Shaping a nanobody to an archaeal four-helix bundle

The surface this nanobody covers brings together a stretch near the start of the target chain, a loop between helices, and the last helix out to its tip. Arginines are plentiful here, alongside hydrophobic side chains. The target is a four-helix bundle protein from a Candidatus Woesearchaeota archaeon.

Target sequence: MAQNYKQLRIWKRSFELALKVYKITAKFPKSEKYNLTAQIRRAATSISTNIAEGASRHTARDFIRFLHQSYGSLKEAENLLLLSKELKYLLVKDFQPLQKEIDEIARMIYRFIERIKG

Starting nanobody: QVQLVESGGGLVQAGDSLRLACAASGITSSDYIMGWFRQAPGKEREYIARIHTVLGFTYYADSVKGRYTISRDNAKNTAYLQMNSLKPEDTANYYCAAAVDDDDYLSDDFFKYWGQGTQVTVSS

Computed backbone of the complex, before any changes:
């Protein structure tokens, strides 16, 4: 049966998070273009990329490995966004919705792993 | 509202095959888990199989592995349990259940929705 990662809610929410991260980091100082901005964007895109790649694998065990990698990227993005807030590149009002979305995606990934674990 | 309806139960002889169906309605998400449980008289309910509706990943309990096959038809929102080489020990009420990934991920119940059951009786 063909797998379509686009049908997975963990993919959809993670992809939309990456879009929000690109929008919010566009306002960061130009001096961060190849540093913090690049790091955050790489972490954010890796969340959905790992889900998409894992969904192409034959076994739940292989997919779970990619889901753990996705979870790690999610936490990296959270850490760097928190740092961005402390550096005043990101306002609290813009950070809090992102943190809430990250929390929700983290719980979704955890539940997904539990549901496919054999 | 979510409803699960089992069908295909009946009386068969040892060695026979039987196919159960679980038709789901009211589920709005495309990615969820369909599971099968059984309960023999005086025994605890046993989790025997499940399938992920998008990915097709399956699980089987050791008691049925190699004899039962779970499958699904996404167009009909239906999961099937093919039961081969049936034994009198397989006699039970068979229930389907669904674990639906909705926005409330804080729910304590892994399988939130349950069918009413269909009886399978295997005589020697």
């Amino acid at each position: 049966m063909a797998q379509n990662y686009k049908q997975l809610r963990i993919w959809k929410r993670s992809f939309e998070l990456a879009l929000k991260v690109y929008k919010i980091t566009a306002k960061f100082p130009k001096s961060e273009k190849y540093n913090l901005t690049a790091q955050i964007r790489r972490a954010a895109t890796s969340i959905s990329t790992n889900i998409a790649e894992g969904a192409s694998r034959h076994t739940a065990r292989d997919f779970i490995r990619f889901l753990h990698q996705s979870y790690g990227s999610l936490k990296e993005a959270e850490n760097l966004l928190l740092l961005s807030k402390e550096l005043k590149y990101l306002l609290v009002k813009d950070f809090q919705p992102l943190q809430k979305e990250i929390d929700e995606i983290a719980r979704m990934i955890y539940r997904f792993i539990e549901r496919i674990k054999g | 509202q979510v409803q699960l309806v089992e069908s295909g139960g009946g009386l068969v002889q040892a060695g026979d095959s039987l196919r159960l169906a679980c038709a789901a309605s009211g589920i709005t998400s495309s990615d969820y888990i369909m599971g099968w449980f059984r309960q023999a008289p005086g025994k605890e309910r046993e989790y025997i199989a499940r399938i992920h509706t998008v990915l097709g990943f399956t699980y089987y309990a050791d008691s049925v592995k190699g004899r039962y096959t779970i499958s699904r038809d996404n167009a009909k929102n239906t999961a099937y349990l093919q039961m081969n080489s049936l034994k009198p020990e397989d006699t039970a009420n068979y229930y389907c259940a669904a674990a639906v990934d909705d926005d409330d991920y804080l729910s304590d119940d892994f399988f939130k929705y349950w069918g009413q059951g269909t009886q399978v009786t295997v005589s020697s």

The nanobody meets it with its three binding loops, CDR1, CDR2 and CDR3, and residues are numbered sequentially along each chain, not by an antibody scheme. Every structure here is computed, and every rise, fall or tie in binding is an estimate, not a measurement. Each mutant is made from the running best and compared with it.

What does S30N do in CDR1? Predicted binding is about the same. The binder's Ser30 only grazes target Gln7, whereas asparagine hydrogen-bonds to it. A new hydrogen bond need not pay, perhaps because both partners give up water to form it. The starting design remains the running best.

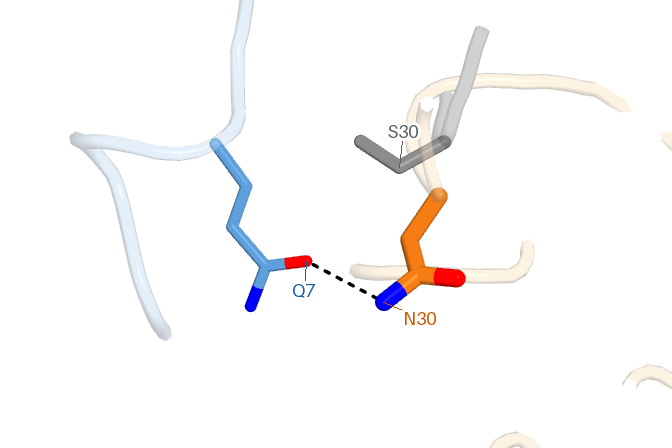
S30N beside target Gln7, with the old side chain gray, the new one orange and target residues blue, as in every close-up. In every panel, a dashed line is a polar contact in that particular model; the text follows the consensus of the predictions, so the two can differ.

How do Y59N, D101P and Y105V fare together? Computed binding goes down. In the running best, Tyr59 rests on target Gly118, Asp101 forms a salt bridge with target Arg115, and Tyr105 hydrogen-bonds to target Arg9 while covering Met108. The mutant gives up a charge and two aromatic rings and cannot be placed reliably, so no single replacement can be blamed.

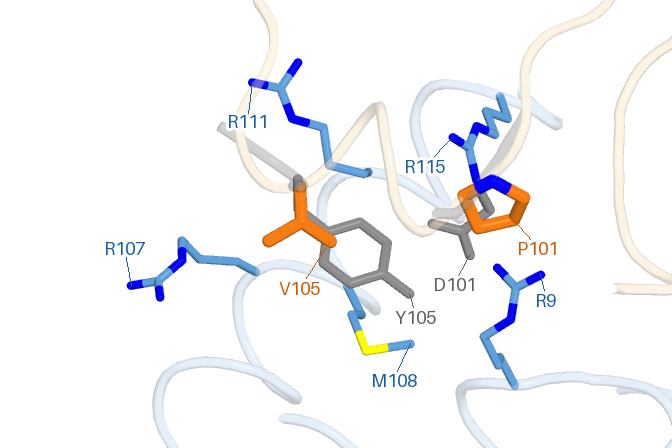
Y105V and D101P with target Arg9, Arg107, Met108, Arg111 and Arg115.

And F57M, in CDR2? Predicted binding is weaker. The binder's Phe57 nestles against target Thr59, Ala60, Phe63 and Ile116. Methionine is hydrophobic too, but its flexible chain probably fills this patch less well than a flat ring, though the mutant's position is too uncertain to confirm that.

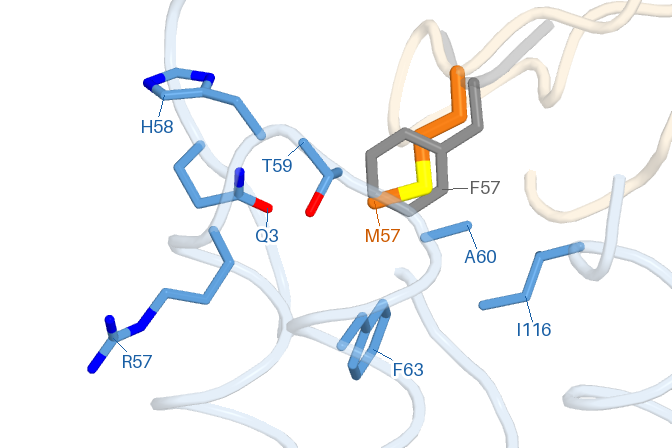
F57M with target Thr59, Ala60, Phe63 and Ile116.

What follows from S29Y, in CDR1? Computed binding goes up. Serine hardly reaches target Arg9, while tyrosine lies against it, and the binder's Asp31 gains a salt bridge to the same arginine. An aromatic face is a good partner for arginine, which plausibly explains the gain. This mutant becomes the running best.

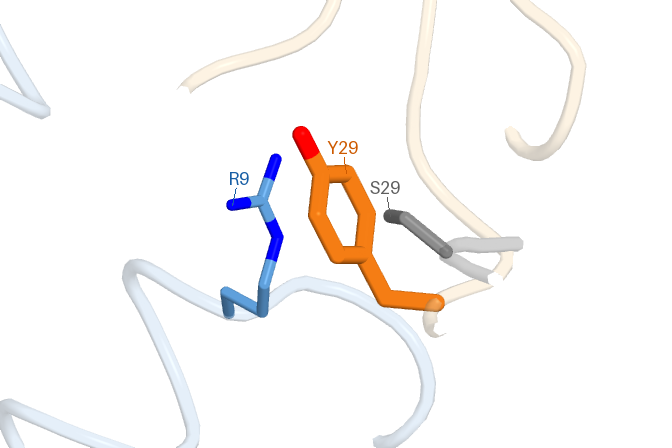
S29Y beside target Arg9.

What about S30A, V54H and L55F in combination? Predicted binding is far weaker, and no trustworthy arrangement emerges. The binder's Ser30 makes little contact, but Val54 touches target Gln7 and Leu8, and Leu55 sits among target Leu8, Ala55, Phe63 and Phe112. Larger rings may crowd this area, although the replacements are not separated here.

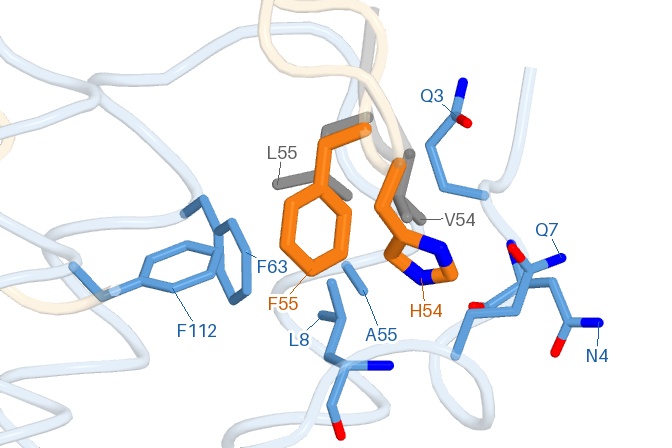
L55F and V54H laid onto the earlier design's pose, with target Gln7, Leu8, Ala55, Phe63 and Phe112.

How does V100L behave in CDR3? Computed binding drops. Valine and leucine both merely brush target Arg115, and the mutant even gains hydrogen bonds elsewhere, so the contacts do not explain the decline.

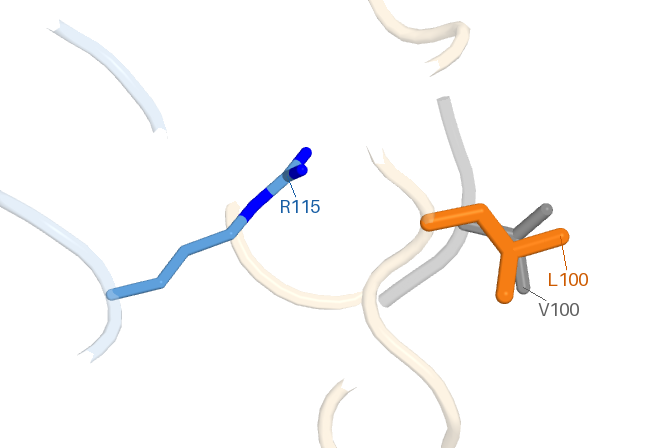
V100L near target Arg115.

What happens next door with A99E? Predicted binding is essentially unchanged. The binder's Ala99 touches target Arg115, and glutamate keeps that contact and adds a salt bridge. The cost of pulling a charge from water may cancel the benefit. The running best still carries only S29Y.

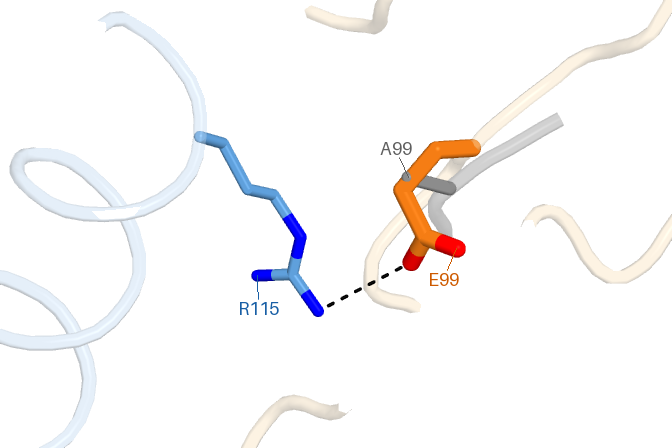
A99E beside target Arg115.

Where do Y29S, H52S and D101E lead? Computed binding falls steeply. The replacements remove the binder's rings from target Arg9 and Phe112, and lengthen Asp101, which in the running best pairs with target Arg9, Arg111 and Arg115. Undoing S29Y presumably contributes, but the mutant has no dependable placement and the loss cannot be divided up.

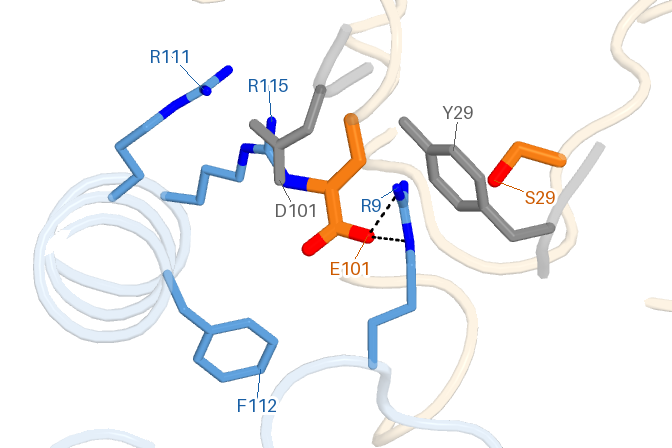
D101E and Y29S with target Arg9, Arg111, Phe112 and Arg115.

What does D31E bring to CDR1? Predicted binding is weaker. The binder's Asp31 fits against target Leu8 and Arg9, holding the arginine by both a salt bridge and hydrogen bonds involving the backbone. Glutamate keeps the charge but carries it farther out, which probably upsets this close fit, though its own contacts are uncertain.

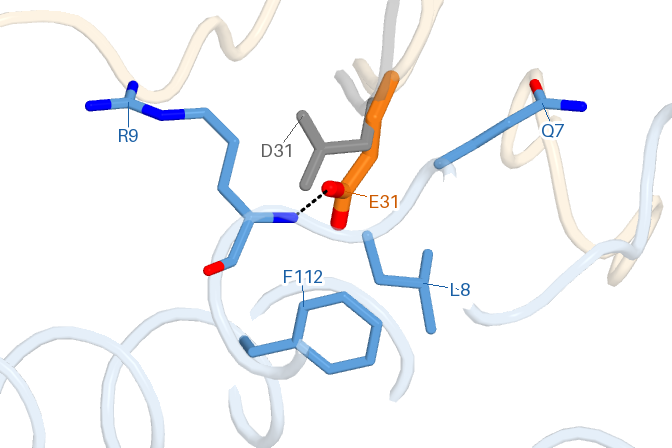
D31E with target Gln7, Leu8, Arg9 and Phe112.

How does L55Y fare in CDR2? Computed binding goes down sharply, and the mutant finds no convincing position. Leucine occupies the hydrophobic hollow lined by target Leu8, Ala55, Phe63 and Phe112. Together with the earlier mutant containing L55F, this suggests too little room for an aromatic ring.

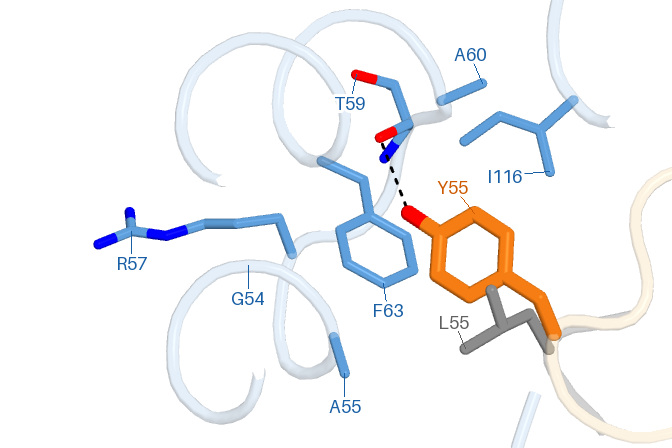
L55Y with target Ala55, Ala60, Phe63 and Ile116.

What comes of I33Y, F57L and D101S, one in each loop? Predicted binding is much weaker. In the running best, Ile33 touches target Arg115, Phe57 covers the patch around target Phe63, and Asp101 pairs with the target's arginines. Losing the ring or the charge could be costly, but with the complex poorly defined, none of the replacements can be judged alone.

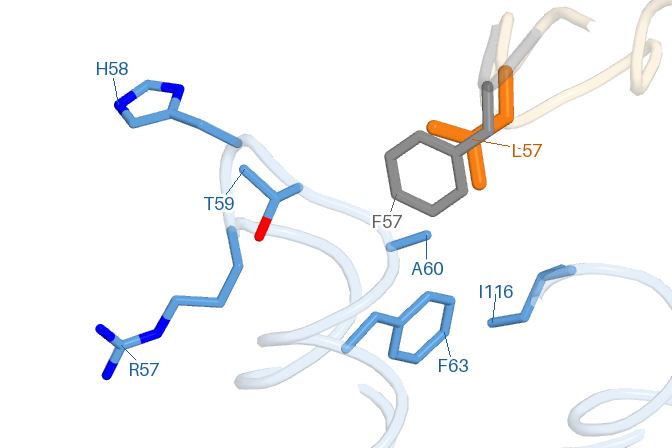
F57L with target His58, Thr59, Ala60, Phe63 and Ile116.

And I33W, in CDR1? Computed binding goes up by a large margin. Isoleucine touches only target Arg115, whereas tryptophan spans Arg115 and Ile116. The nanobody shifts, and its Tyr59 now contacts target Ile116 and hydrogen-bonds to that residue's backbone, as the binder's Arg50 lets go of it. The broad indole seems to suit an arginine and a hydrophobic neighbor at once. The running best now carries S29Y and I33W.

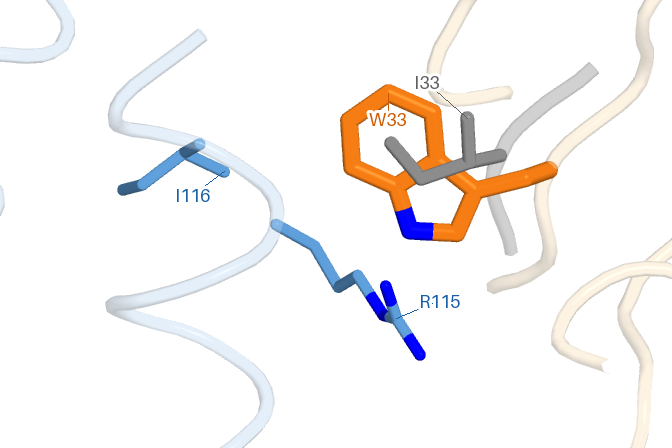
I33W with target Arg115 and Ile116.

What do S30E, V100L and F110M do as a group? Predicted binding is stronger. The binder's Glu30 lies against target Gln7 and hydrogen-bonds to it, where serine made scant contact. Leu100 keeps valine's backbone hydrogen bond to target Arg9, Met110 takes over phenylalanine's place on target Arg115, and Asp101 gains a salt bridge to Arg115. The credit stays with the group, especially as V100L alone lowered computed binding in an earlier setting. All three join the running best.

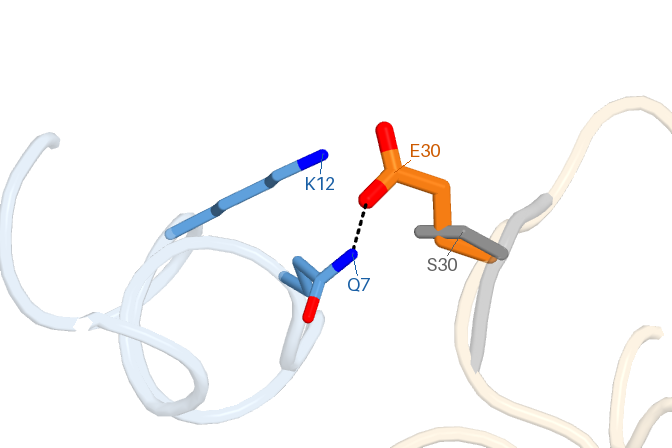
S30E with target Gln7 and Lys12.

What is the effect of W33M? Computed binding drops a long way. Methionine still touches target Arg115 but misses Ile116, and the binder's Tyr59 loses its hold on target Ile116 and Gly118. New polar contacts from CDR3 do not compensate, which suggests that tryptophan also helps seat Tyr59.

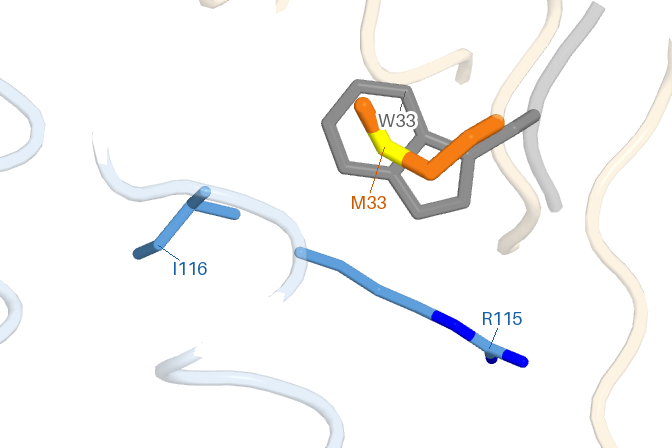
W33M with target Arg115 and Ile116.

How does D101E fare by itself? Predicted binding is weaker. Aspartate forms salt bridges with target Arg111 and Arg115. Glutamate keeps the one to Arg115 but leaves Arg111, leaning instead on target Arg9 and Phe112, and the binder's Leu100 loses its backbone hydrogen bond to Arg9. The shorter acid appears to put its charge in a better spot.

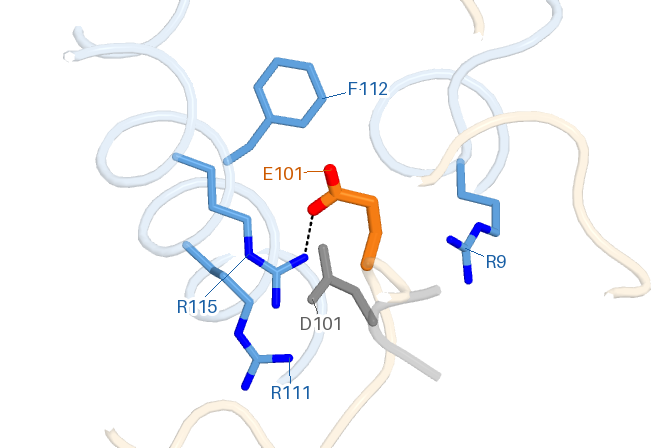
D101E with target Arg9, Arg111, Phe112 and Arg115.

And what does W33I do? Computed binding goes down heavily. Isoleucine, like methionine, reaches target Arg115 but not Ile116, and the binder's Tyr59 again parts from Ile116. Since this reversal is made alone, it indicates that tryptophan still matters after the other replacements.

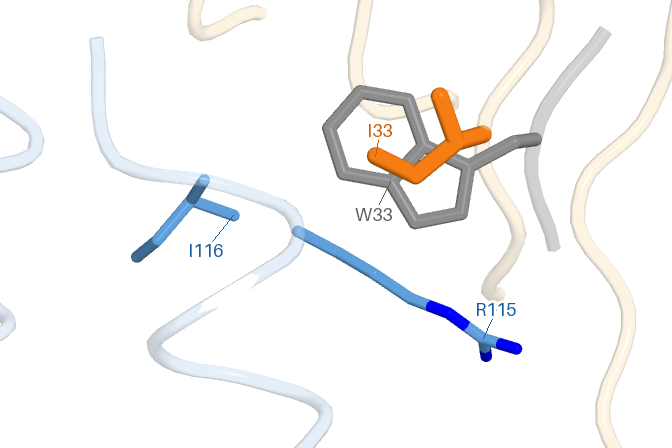
W33I with target Arg115 and Ile116.

The best design overall carries S29Y, S30E, I33W, V100L and F110M. Its predicted binding is far stronger than the starting nanobody's, and its interface is modelled with confidence.

Final nanobody: QVQLVESGGGLVQAGDSLRLACAASGITYEDYWMGWFRQAPGKEREYIARIHTVLGFTYYADSVKGRYTISRDNAKNTAYLQMNSLKPEDTANYYCAAALDDDDYLSDDMFKYWGQGTQVTVSS

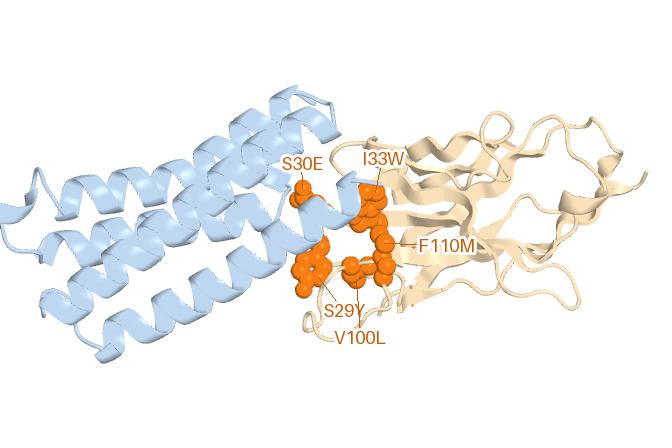
The whole final complex, with the target pale blue, the binder pale orange and the side chains that differ from the start as orange spheres.

So what does this target want from a binder? The predictions favor aromatic faces against its arginines, above all tryptophan at binder position 33, spanning target Arg115 and Ile116 with Tyr59 in support, and also tyrosine at position 29 against target Arg9. They favor short acids, with the binder's Asp31 at target Arg9 and its Asp101 between target Arg111 and Arg115. On the hydrophobic patch around target Phe63, they favor leucine at binder position 55 and phenylalanine at 57. The binder's Glu30, Leu100 and Met110 are supported only as a set.

The predictions argue against isoleucine or methionine at binder position 33, tyrosine at 55, methionine at 57, and glutamate at 31 or 101. An extra hydrogen bond or salt bridge, as with S30N or A99E, is no assurance of stronger computed binding: the shape and reach of a side chain appear to count as much as its chemical class.